Biochemist: The most distinctive residue of this site is a phenylalanine in a loop crowded with acidic side chains. It belongs to our target, an ASCH domain-containing protein.

The target sequence is: MKVLNLIIKQKYFDAILAGRKVQEFREVRPTTIKKLLQLDADGFEVEDEHGNAQPIKYDAIQFYVGYNKDRDSALVEVLGAHCEVFVDADGNPITYEYGKDKGGNPLEWWAEQVVYDLGKVLSHNIRDKSKTI

The starting antibody Fv is: VH: DVQLQESGPSLVKPSQTLSLTCSVTGDSISGGKWSWIRKFPGNRLEYMGFVFYTGGANYNPSLKSRISITRDTSKNQYYLDLNSVTTEDTATYYCANVKRQYWGQGTLVTVSA VL: DIVLTQSPATLSVTPGNSVSLSCRASQSVDDFLHWYQQKSHESPRLLIKYASKLLSGIPSRFSGSGSGTDFTLSINSVETEDFGMYFCQQSMFAPPTFGGGTKLEIK

Structural biologist: All structures and binding effects here are computed rather than measured, and may be mistaken. Numbering runs sequentially along each chain. Each variant is compared with the baseline, the best design so far.

Biochemist: What happens with heavy-chain F52N and G56H?

Structural biologist: Predicted binding is greatly reduced. In the baseline, Phe52 lies against the target's Val85, Val87 and Pro93, while Gly56 skirts its Asp90–Asn92 loop. The variant has no reliable placement. Lost hydrophobic contact or crowding by histidine could be responsible.

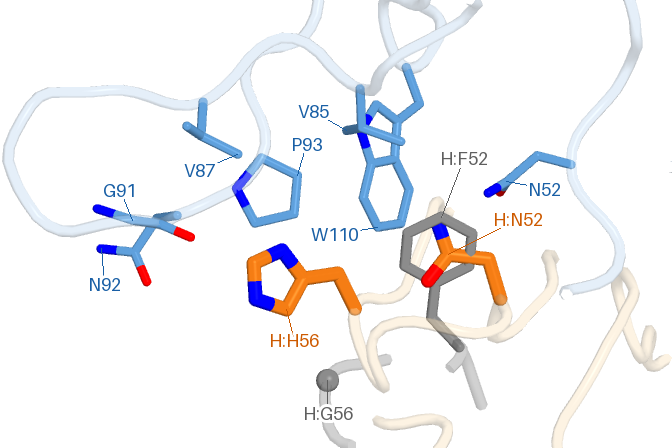
Heavy-chain F52N and G56H near target Val85, Val87, Gly91 and Pro93, with old side chains gray, new ones orange and target residues blue. Each close-up shows one of several predicted models, with close polar atoms joined by dashes; the discussion ignores those that don't recur across predictions.

Biochemist: And light-chain L55D?

Structural biologist: The modelled interaction gets weaker. Leu55 rests against the target's Asp42 and Phe44. The new pose is uncertain, but aspartate probably suits neither a like charge nor an aromatic ring.

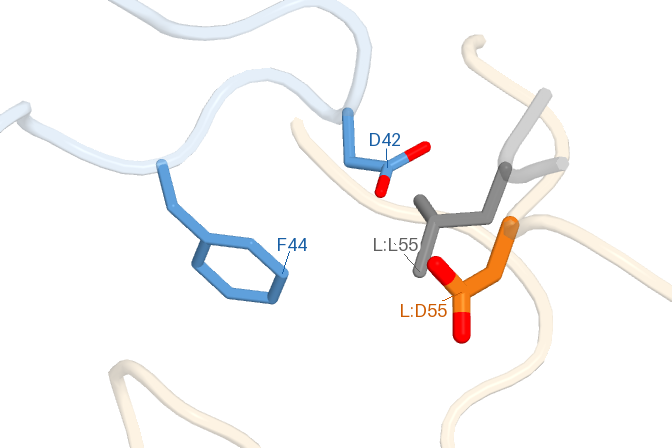
Light-chain L55D beside target Asp42 and Phe44.

Biochemist: What about heavy-chain G32E with light-chain F32Y?

Structural biologist: That pair is predicted to bind worse, without a dependable pose. Gly32 makes a backbone-to-backbone hydrogen bond with target His50, and Phe32 contacts target Pro30 and Ile33. Glutamate might disturb that backbone, or the hydroxyl might fit poorly among nonpolar neighbors.

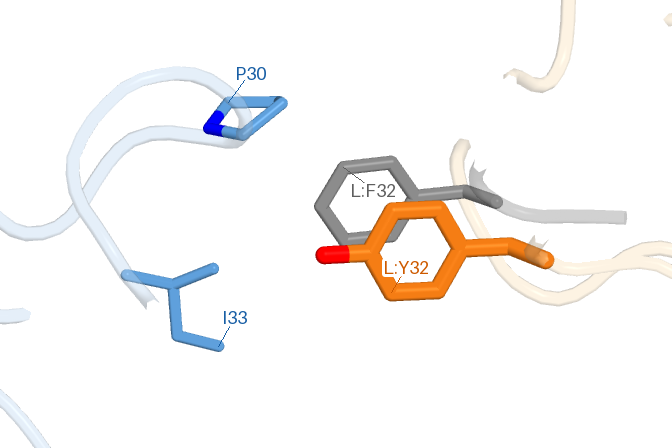
Light-chain F32Y beside target Pro30 and Ile33.

Biochemist: Heavy-chain F52Y with light-chain S91M?

Structural biologist: The combination is predicted to be deleterious. Tyrosine adds a hydroxyl to the ring facing the target's valines, and methionine enlarges a residue that only grazes target Trp109. Either could crowd the interface, though the new arrangement is unresolved.

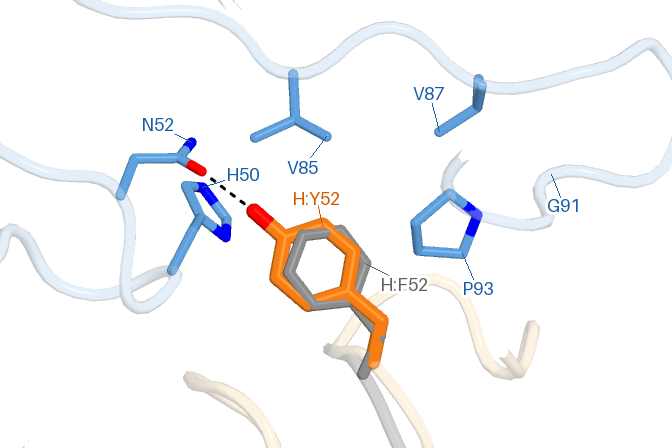
Heavy-chain F52Y near target Val85, Val87 and Pro93.

Biochemist: How do heavy-chain G31S and F50K fare?

Structural biologist: The modelled interaction gets much weaker, and no trustworthy pose emerges. Gly31 only brushes the target's Glu49–Gly51, whereas Phe50 sits against its Pro93 and Trp110. Putting a charge on that hydrophobic patch is plausibly costly, but serine may contribute too.

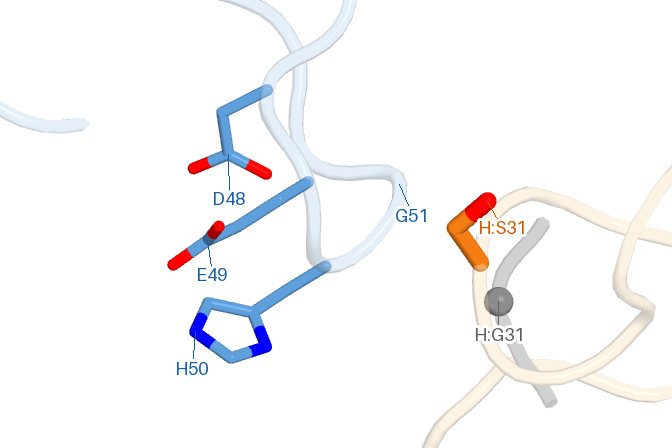
Heavy-chain G31S near target Glu49, His50 and Gly51.

Biochemist: And heavy-chain N58Q with light-chain M92L?

Structural biologist: Predicted binding is reduced. Asn58 lightly touches the target's Pro93, Thr95 and Trp110, and Met92 leans on its Pro30. Both edits are conservative, and with the new pose uncertain, the contacts don't explain the loss.

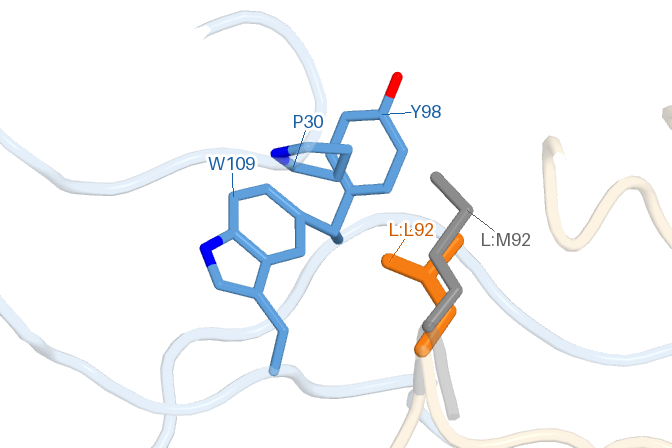
Light-chain M92L near target Pro30, Tyr98 and Trp109.

Biochemist: What do light-chain L55I and F93Y do?

Structural biologist: Predicted binding is improved, so this becomes the baseline. Ile55 keeps leucine's contact with target Asp42 but loses Phe44. Tyr93 lies against target Tyr98 and Leu107, as phenylalanine does. Both preserve hydrophobic bulk, but neither gains a partner, so the source of the benefit is unclear.

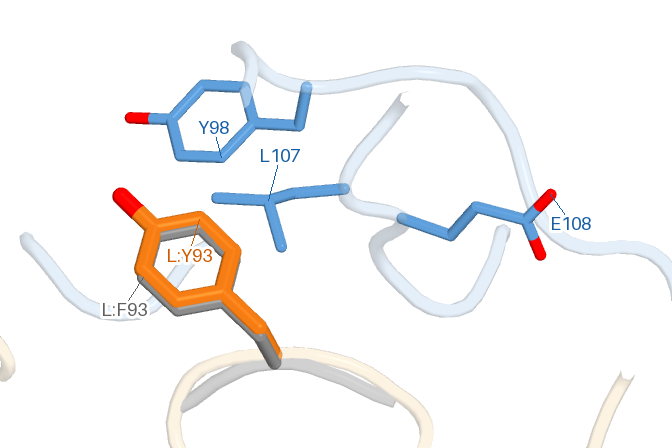
Light-chain F93Y beside target Tyr98, Leu107 and Glu108.

Biochemist: What about heavy-chain K99N?

Structural biologist: It is predicted to be beneficial and is carried forward. Lysine forms a salt bridge with target Glu45. Asparagine instead nestles against Phe44 and hydrogen-bonds to Glu47 and the Glu45 backbone. Heavy-chain Arg100 also gains packing against Glu47, while some light-chain contacts rearrange. A short amide apparently fits this acidic loop better than a long, charged side chain.

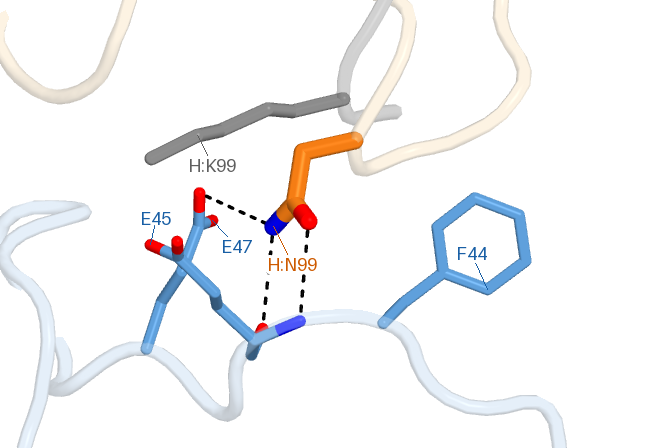
Heavy-chain K99N beside target Phe44, Glu45 and Glu47.

Biochemist: Heavy-chain F52I with light-chain S56G?

Structural biologist: Predicted binding is essentially unchanged, and the baseline stays. Ile52 keeps target Pro93 but loses Val85. Gly56 retains the backbone hydrogen bond to target Asp42, giving up serine's side-chain bond. Gains elsewhere, including a hydrogen bond from heavy-chain Asn58 to the target's Pro93 backbone, may compensate.

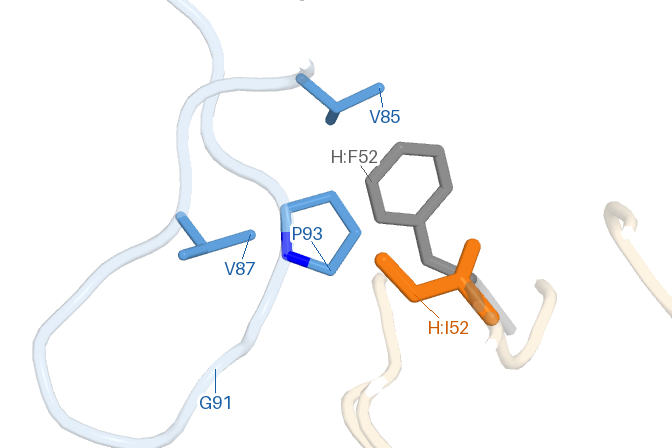
Heavy-chain F52I near target Val85, Val87 and Pro93.

Biochemist: And light-chain Y50E with S56M?

Structural biologist: This variant is predicted to bind far worse and cannot be placed reliably. Tyr50 covers the target's Lys34 and Gly43. Glutamate removes that ring and brings negative charge near an acidic loop, while methionine cannot replace serine's hydroxyl bond to Asp42. Either might hurt.

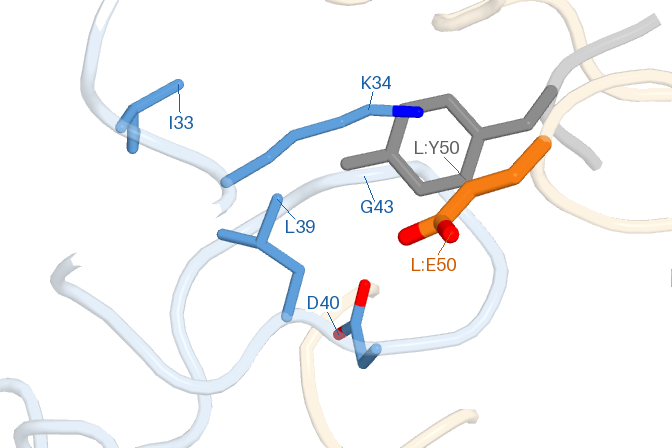
Light-chain Y50E near target Lys34, Asp40 and Gly43.

Biochemist: What comes of heavy-chain N58Q and R100Q?

Structural biologist: Together they are predicted to be strongly deleterious, leaving the pose in doubt. Neutral glutamine cannot reproduce Arg100's salt bridge with target Glu47, a plausible cost. However, N58Q, near target Thr95 and Trp110, also appears in an earlier weaker variant and may share the blame.

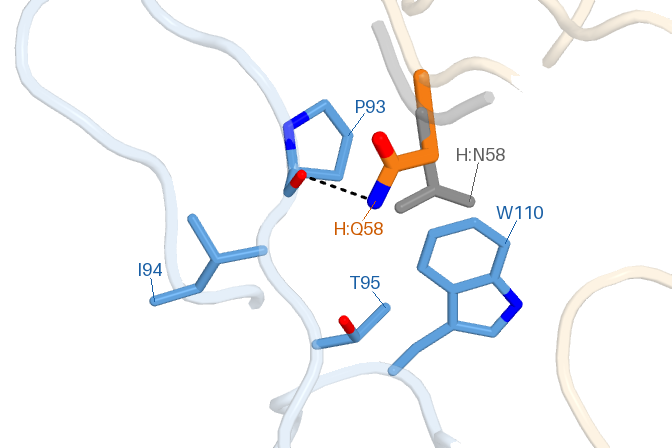
Heavy-chain N58Q near target Pro93, Thr95 and Trp110.

Biochemist: Heavy-chain G31R and G56D?

Structural biologist: The modelled interaction becomes far weaker, with no convincing pose. Gly31 passes close to the target's His50 and Gly51, and Gly56 to its Asp90–Asn92 loop. Side chains may not fit there, and aspartate could repel Asp90.

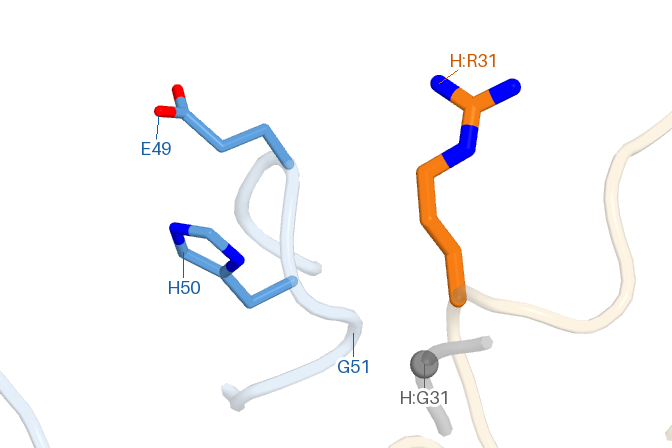
Heavy-chain G31R near target Glu49, His50 and Gly51.

Biochemist: How about heavy-chain N99R with light-chain Y93H?

Structural biologist: Predicted binding is sharply reduced. Arg99 forms salt bridges with target Glu45 and Glu47, but gives up asparagine's Phe44 contact and its bond to the Glu45 backbone. His93 still meets target Tyr98 and Leu107, with a smaller, more polar ring. Light-chain Gln27 also loses its bond to the target's Lys102 backbone. The edits can't be separated, but added salt bridges are no guarantee of a predicted gain.

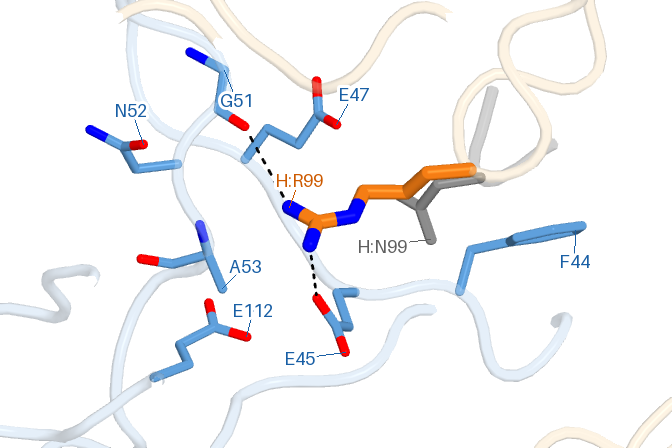
Heavy-chain N99R beside target Phe44, Glu45 and Glu47.

Biochemist: And light-chain D30L with A94P?

Structural biologist: The modelled interaction gets stronger, making this the new baseline. Asp30 has no stable target contact, and leucine just reaches the target's Pro30 and Thr31. Ala94 only skims the target's Leu107–Trp109 strand, whereas proline settles against Glu108, Trp109 and Trp110. Heavy-chain Phe52 and light-chain Phe32 also regain target Val87 and Ile33, respectively. Proline may fill space and stiffen its loop, though neither edit is tested alone.

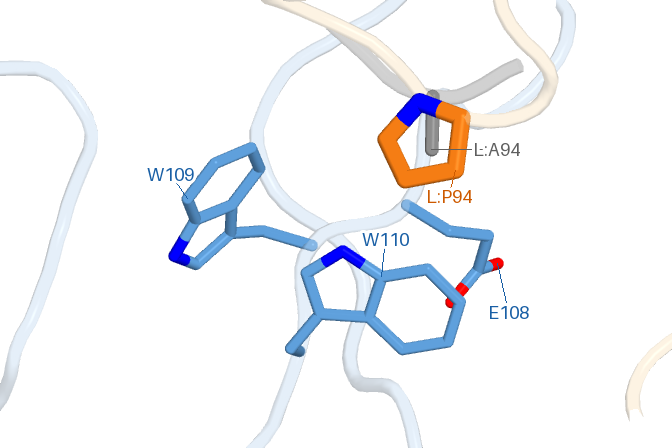
Light-chain A94P beside target Glu108, Trp109 and Trp110.

Biochemist: What about heavy-chain G56D with V98L?

Structural biologist: They are predicted to bind much worse. The pose shifts, and Asp56 meets the target's Pro93 and Trp110 instead of skirting Asp90–Asn92. Heavy-chain Phe50 and Phe52 both lose Pro93, despite new contacts elsewhere. Leu98, like valine, only grazes target Phe44. Every variant replacing heavy-chain Gly56 fares badly, suggesting glycine matters there, although each carries another edit.

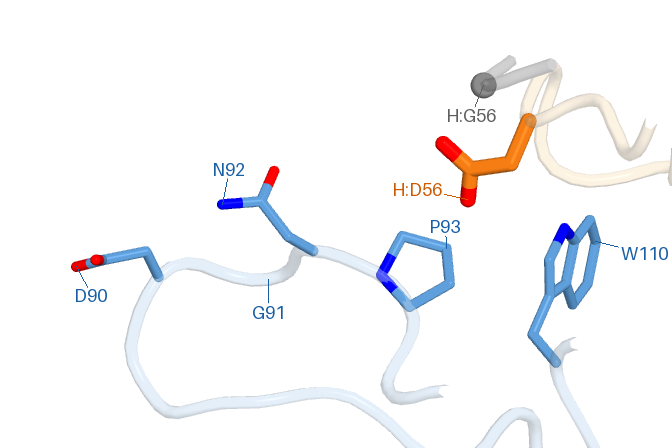
Heavy-chain G56D near target Asp90, Asn92, Pro93 and Trp110.

Biochemist: Which design is best overall?

Structural biologist: The one carrying heavy-chain K99N and light-chain D30L, L55I, F93Y and A94P. It is predicted to bind far better than the start, with a confidently modelled interface.

Its sequence is: VH: DVQLQESGPSLVKPSQTLSLTCSVTGDSISGGKWSWIRKFPGNRLEYMGFVFYTGGANYNPSLKSRISITRDTSKNQYYLDLNSVTTEDTATYYCANVNRQYWGQGTLVTVSA VL: DIVLTQSPATLSVTPGNSVSLSCRASQSVLDFLHWYQQKSHESPRLLIKYASKLISGIPSRFSGSGSGTDFTLSINSVETEDFGMYFCQQSMYPPPTFGGGTKLEIK

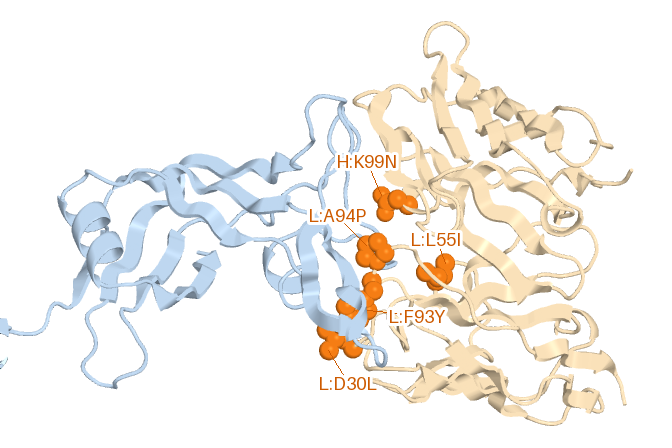
The whole final complex, with the target pale blue, the binder pale orange and side chains that differ from the start as orange spheres.

Biochemist: So what does this target want from a binder?

Structural biologist: At its acidic loop around Phe44, the predictions favor a short amide at heavy-chain 99, with Arg100 beside it pairing with target Glu47. On the light chain, they favor hydrophobic bulk at 55, Tyr50 against target Lys34 and Gly43, and a small residue at 56 whose backbone bonds to target Asp42.

The target's nonpolar surfaces suit rings: heavy-chain Phe50 and Phe52 around its Pro93, light-chain Phe32 at its Pro30, light-chain Tyr93 at its Tyr98 and Leu107, and light-chain Pro94 at its tryptophans. Isoleucine appears tolerable at heavy-chain 52.

The clearest thing to avoid is aspartate at light-chain 55. More tentatively, since the evidence comes from paired edits, the predictions favor keeping heavy-chain Gly31, Gly32 and Gly56, and avoiding charged replacements for the contacting aromatic rings.